Fitting an antibody to the surface of a HigB toxin

The surface we are looking at is made of a helix near the start of the target chain, the loop just after it, and a neighbouring stretch of strands. It mixes charged side chains with hydrophobic ones. It belongs to a HigB family toxin from a type II toxin-antitoxin system of Comamonadaceae, and the binder covering it is an antibody Fv.

Here is the target: MLLLGKLRLDVFVQENEDARAPIGAWRMEAEEAQWTGPVEVRASFVDAVIEGGQILFTMNRIYKLKVKAEYRGGVLLVERVWKQVGQTSARARARSKA

And here is the starting antibody: VH: EVQLVQSGAEVKKPGESLKISCKASGYSDTNYYIGWVRQMPGKGLEWMGIIYLDDGTTRYSPSFQGQVTISADKSISTAYLQWSSLKASDTAMYYCARALSGLFYFDYWGQGTLVTVSS VL: DIQMTQSPSSLSASVGDRVTITCQASQDIFSLLNWYQQKPGKAPKLLIYDATKLQTGVPSRFSGSGSGTDFTLTISSLQPEDIATYYCQQEYLIFPWTFGQGTKVEIK

All the structures and effects we discuss come from a predictive model, not from measurement, so real binding may differ. Numbering runs sequentially along each chain, with no antibody scheme. Antibody residues are marked heavy or light, and the others are the target's. Each trial starts from the best design so far, which we call the parent.

The first trial is light D50Q. This aspartate in CDR-L2 forms salt bridges with the target's K66 and R80, and also lies against R80. Computed binding goes down, so the parent stays. The variant has no reliable pose to inspect, but glutamine is neutral, and the likely cost is the lost charge pairing.

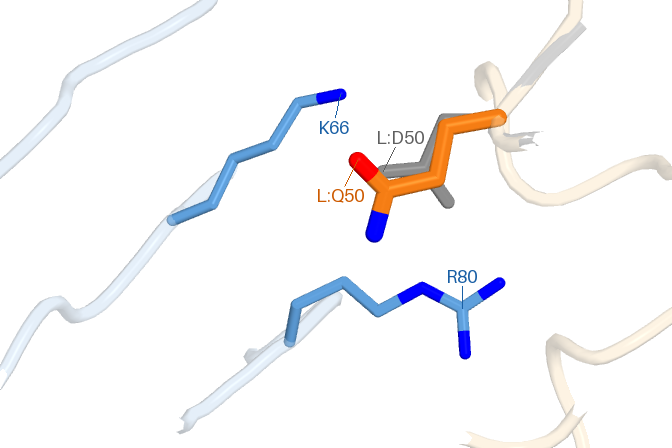
Light D50Q is laid onto the parent's pose near K66 and R80, with the old side chain in gray, the new one in orange and target residues in blue. Only one of the repeated predictions is pictured each time, with dashes for its possible hydrogen bonds; a bond that most other predictions lack is treated as absent in the text.

In the same loop, trial two makes light K53S, replacing a lysine that sits close to the target's K66. Computed binding goes up, and this becomes the parent. The serine makes no lasting contact, so the gain probably comes from removing repulsion between positive charges.

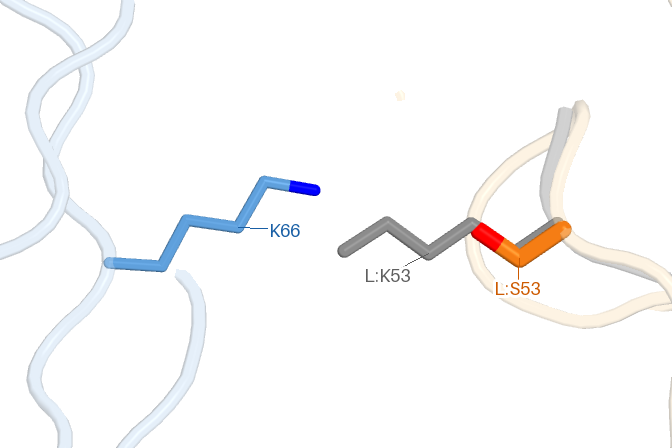
Light K53S is shown with the target's K66.

Trial three is light E91D, in CDR-L3. The glutamate forms salt bridges with R8 and R80, and its backbone hydrogen bonds to R8. With aspartate, computed binding goes up, and we carry the change forward. The same contacts are all present, so they don't explain the gain. Perhaps a shorter side chain gives up less freedom in holding the same charges.

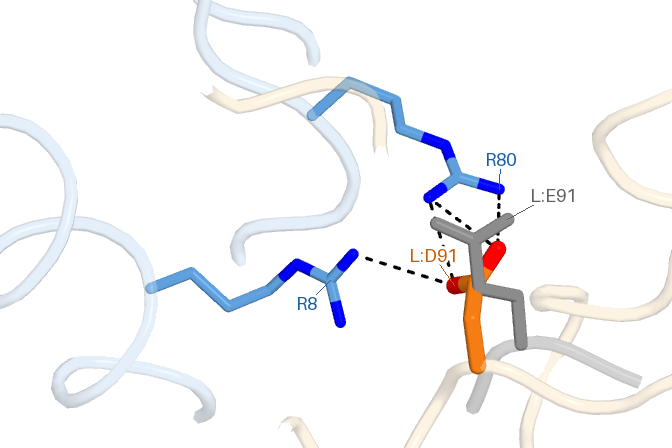
Light E91D appears with the target's R8 and R80.

For trial four we cross to CDR-H1 and heavy N31Y. The asparagine hydrogen bonds to N16, in the target's loop. Here computed binding goes down, and the change is dropped. The tyrosine only grazes E15, which seems a poor exchange for the hydrogen bond it gives up.

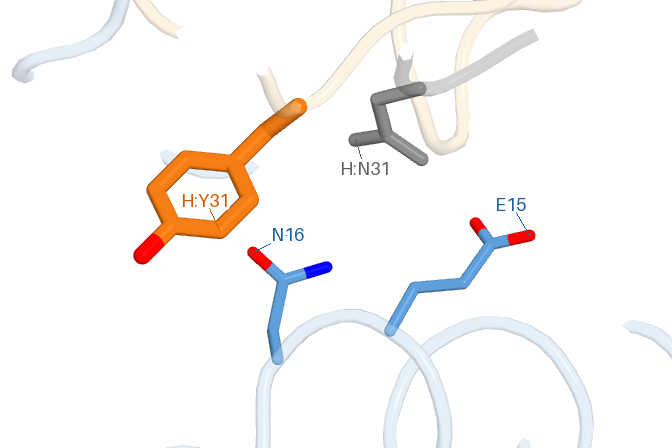
Heavy N31Y is drawn with the target's E15 and N16.

Trial five combines light D50N + Y92D. The aspartate pairs with K66 and R80, while the tyrosine, in CDR-L3, hydrogen bonds to R8 through its backbone. Computed binding goes down sharply, and we keep the parent. No dependable pose emerges. Losing the charge at light 50 would fit the first trial, but we cannot divide the blame between these changes.

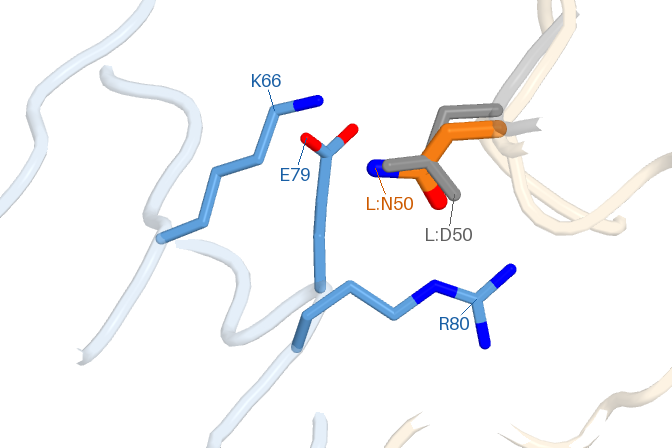
Light D50N is laid onto the parent's pose, with the target's K66, E79 and R80.

In trial six, light D50Y puts an aromatic ring in place of that same partner of K66 and R80. Computed binding goes a long way down, and the aspartate stays. Again the antibody cannot be placed with confidence. Glutamine, asparagine and tyrosine differ in size but all lack the negative charge, which suggests that charge is what this position supplies.

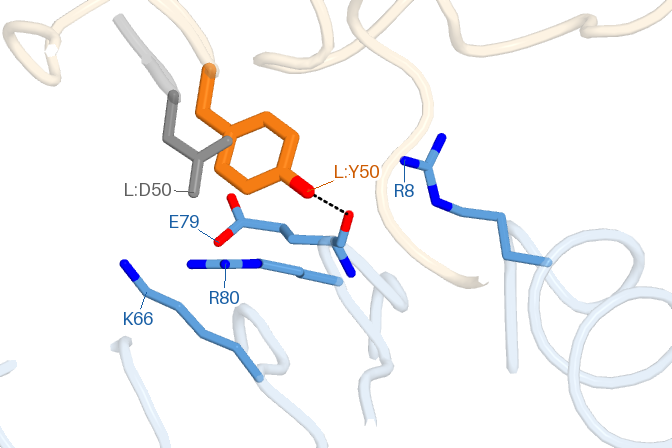
Light D50Y is shown among the target's R8, K66, E79 and R80.

Trial seven is light S53T. In the current parent, the serine just brushes K66. Computed binding holds about level, so the serine remains. Threonine has no persistent contact with the target. That either small neutral residue serves supports the idea that the earlier gain comes from removing the lysine.

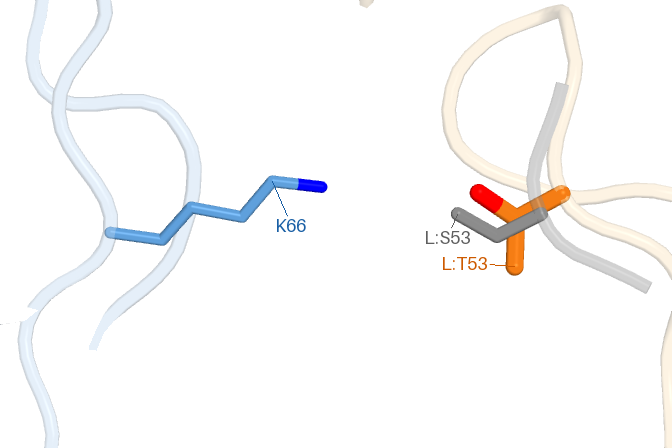
Light S53T appears with the target's K66.

Trial eight takes us to CDR-L1 with light F30M, where the phenylalanine rests against L77 on a target strand. There is little change in computed binding, and the parent stands. Methionine lies against both L77 and E79, while elsewhere heavy L103 loses its packing against R80. These shifts may offset each other, and either hydrophobic side chain seems able to cover L77.

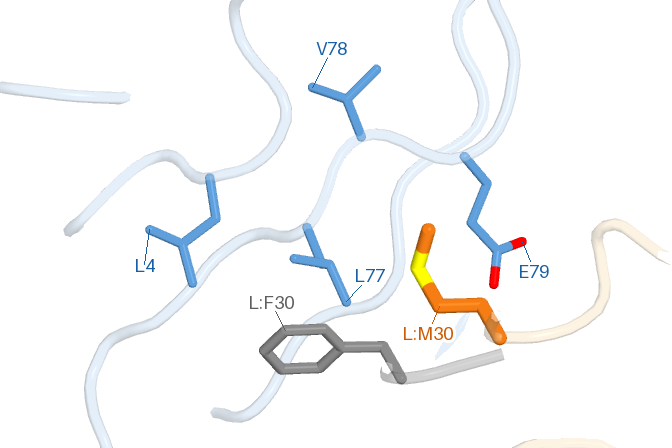
Light F30M is drawn with the target's L4, L77, V78 and E79.

Trial nine, heavy S101H, is in CDR-H3. The serine hydrogen bonds to E15 and N16, where the target's helix gives way to the loop. Computed binding goes down steeply, and the change is discarded. With no trustworthy pose we can only infer the cause: a histidine ring may be too large for the spot that the hydroxyl occupies.

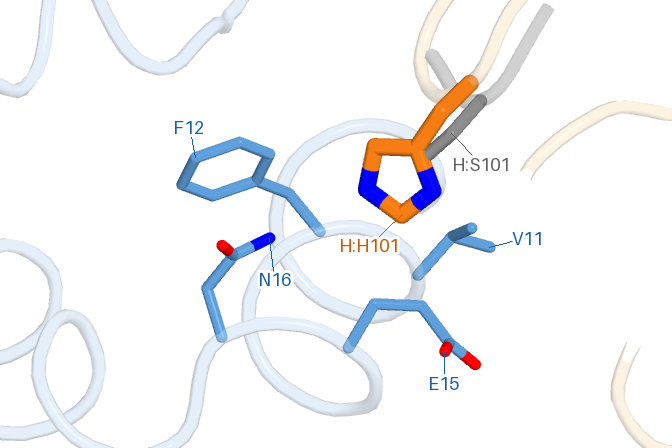
Heavy S101H is shown with the target's V11, F12, E15 and N16.

Trial ten, heavy S101I, replaces the same serine, bonded to E15 and N16, with a branched hydrocarbon. Computed binding again goes far down, leaving the parent in place. This variant also lacks a reliable pose. Isoleucine's side chain cannot hydrogen bond, and it shares histidine's extra bulk, so crowding is a plausible common cause.

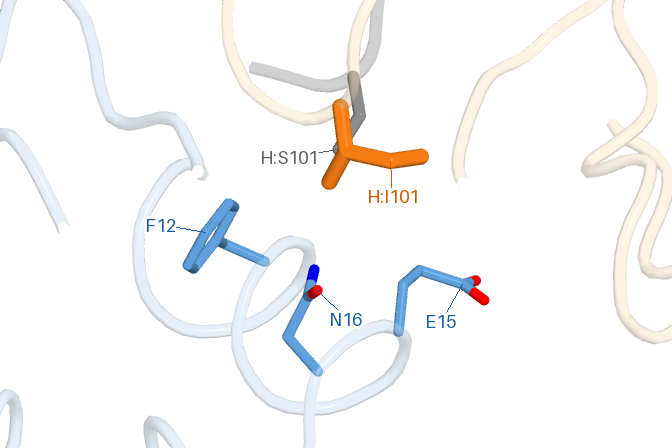
Heavy S101I appears with the target's F12, E15 and N16.

Trial eleven pairs heavy G102T + Y105S, both in CDR-H3. The glycine lightly touches R8, F12, E15, R80 and V81, and the tyrosine leans on R80. Together they send computed binding down a great deal, and neither is kept. The model settles on no convincing pose. Threonine may not fit where glycine is so closely surrounded, or R80 may need the tyrosine ring beside it, and this trial cannot separate those possibilities.

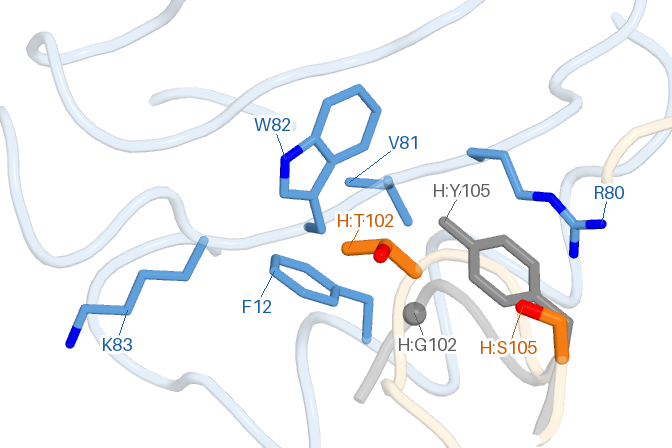
Heavy G102T + Y105S is laid onto the parent's pose, with the target's F12, R80, V81, W82 and K83.

Trial twelve spans both chains, with heavy F104L + light P96L. The phenylalanine in CDR-H3 skims R8, V11 and R80, and the proline in CDR-L3 has no regular contact with the target. Computed binding goes up, and both changes enter the parent. Heavy L104 only grazes R8 and R80, and light L96 makes no lasting contact. Around them, though, light Y92 now rests on L77 and light F95 on V11, while heavy L103 loses its packing against R80. The loops may be settling into a better fit, but neither change can take the credit alone.

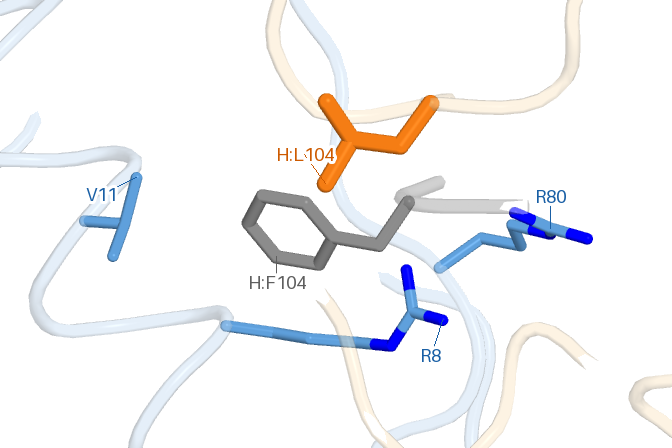
Heavy F104L is drawn with the target's R8, V11 and R80.

Trial thirteen is heavy D54G, at a CDR-H2 aspartate that makes no consistent contact with the target. Computed binding goes up, giving us a new parent. The glycine makes none either, although heavy L103 regains its packing against R80. Direct contacts don't explain this result. Glycine's backbone freedom might let the loop relax, but that is a guess.

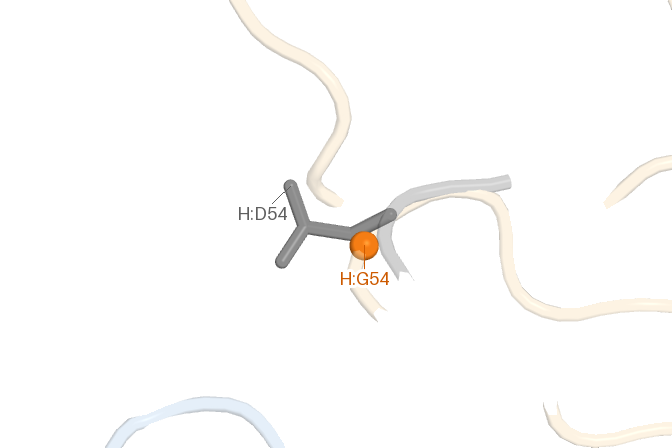
Heavy D54G is shown with no target residue close enough to draw.

In trial fourteen, heavy L100Y changes a CDR-H3 leucine that has no stable hold on the target. Computed binding is essentially unmoved, and we keep the leucine. The tyrosine just reaches K83 and V85, apparently too lightly to matter.

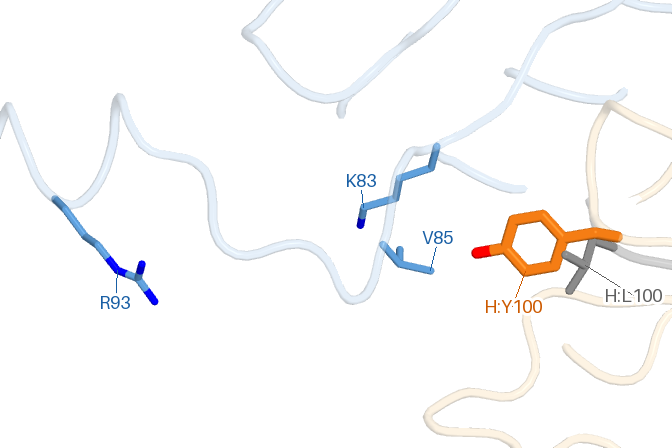
Heavy L100Y appears with the target's K83, V85 and R93.

Trial fifteen is heavy S101K, putting a long, positive side chain where the serine bonds to E15 and N16. Computed binding goes down by a wide margin, and the serine stays. This time we have a pose to read. The lysine lies along E15, hydrogen bonds to that residue's backbone and also bonds to N16, but it forms no salt bridge, and heavy N31 loses its own bond to N16. Taken with histidine and isoleucine, this suggests that a larger residue here upsets a close-fitting polar network.

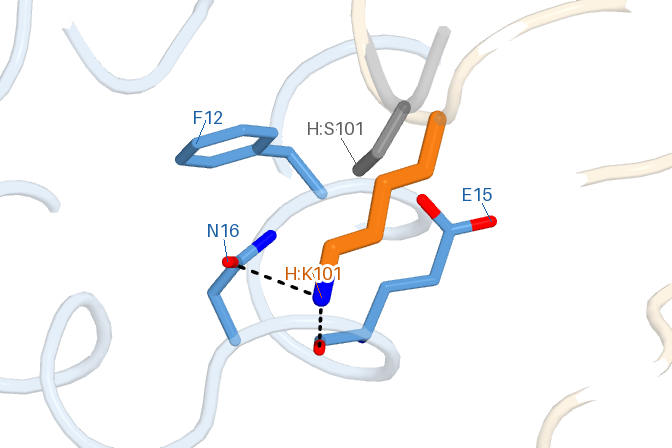
Heavy S101K is shown with the target's F12, E15 and N16.

Trial sixteen is light N34E, at a CDR-L1 asparagine in faint contact with R80. Computed binding stays about where it is, and the parent is retained. The glutamate does form a salt bridge with R80. However, that arginine already pairs with light D50 and D91, so another acid may repay little more than the cost of taking its charge out of water.

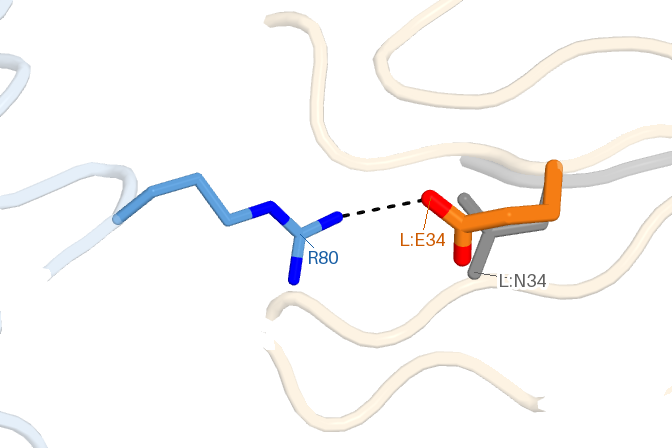
Light N34E is drawn with the target's R80.

The best design overall is therefore the parent from trial thirteen, carrying light K53S + E91D + P96L and heavy D54G + F104L. Its computed binding is far above that of the starting antibody, and its interface is predicted with moderate confidence.

Here is its sequence: VH: EVQLVQSGAEVKKPGESLKISCKASGYSDTNYYIGWVRQMPGKGLEWMGIIYLGDGTTRYSPSFQGQVTISADKSISTAYLQWSSLKASDTAMYYCARALSGLLYFDYWGQGTLVTVSS VL: DIQMTQSPSSLSASVGDRVTITCQASQDIFSLLNWYQQKPGKAPKLLIYDATSLQTGVPSRFSGSGSGTDFTLTISSLQPEDIATYYCQQDYLIFLWTFGQGTKVEIK

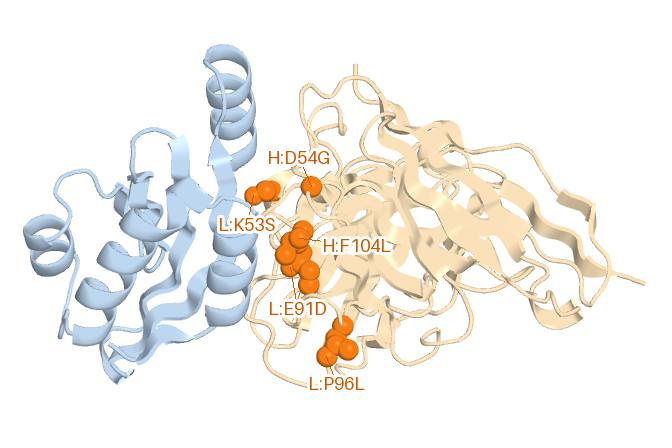
The whole final complex shows the target in pale blue and the binder in pale orange, with the side chains that differ from the start as orange spheres.

So what does this target want from a binder? Opposite its basic patch of R8, K66 and R80, the predictions favor acids, with aspartate at both light 50 and light 91, and a small neutral residue at light 53. Opposite E15 and N16, they favor compact hydrogen bonding side chains: serine at heavy 101 and asparagine at heavy 31.

Around these polar contacts, the best model packs heavy Y33 and Y52 against E15, heavy L103 against R80 and W82, and heavy Y105 against R80, with the backbone of heavy G102 bonding to R8. Hydrophobic residues at light 30, 94 and 95 cover L77, L7 and V11. Of these surrounding positions only light 30 is varied alone, and it accepts phenylalanine or methionine. The predictions also favor glycine at heavy 54 and the leucines at heavy 104 and light 96 as a pair, though these have little direct contact with the target.

For the sake of predicted binding, avoid neutralizing light 50, placing a positive charge beside K66, enlarging heavy 101 or heavy 31, or replacing heavy G102 and Y105 together. And expect little from an extra acid beside R80, which already has its partners.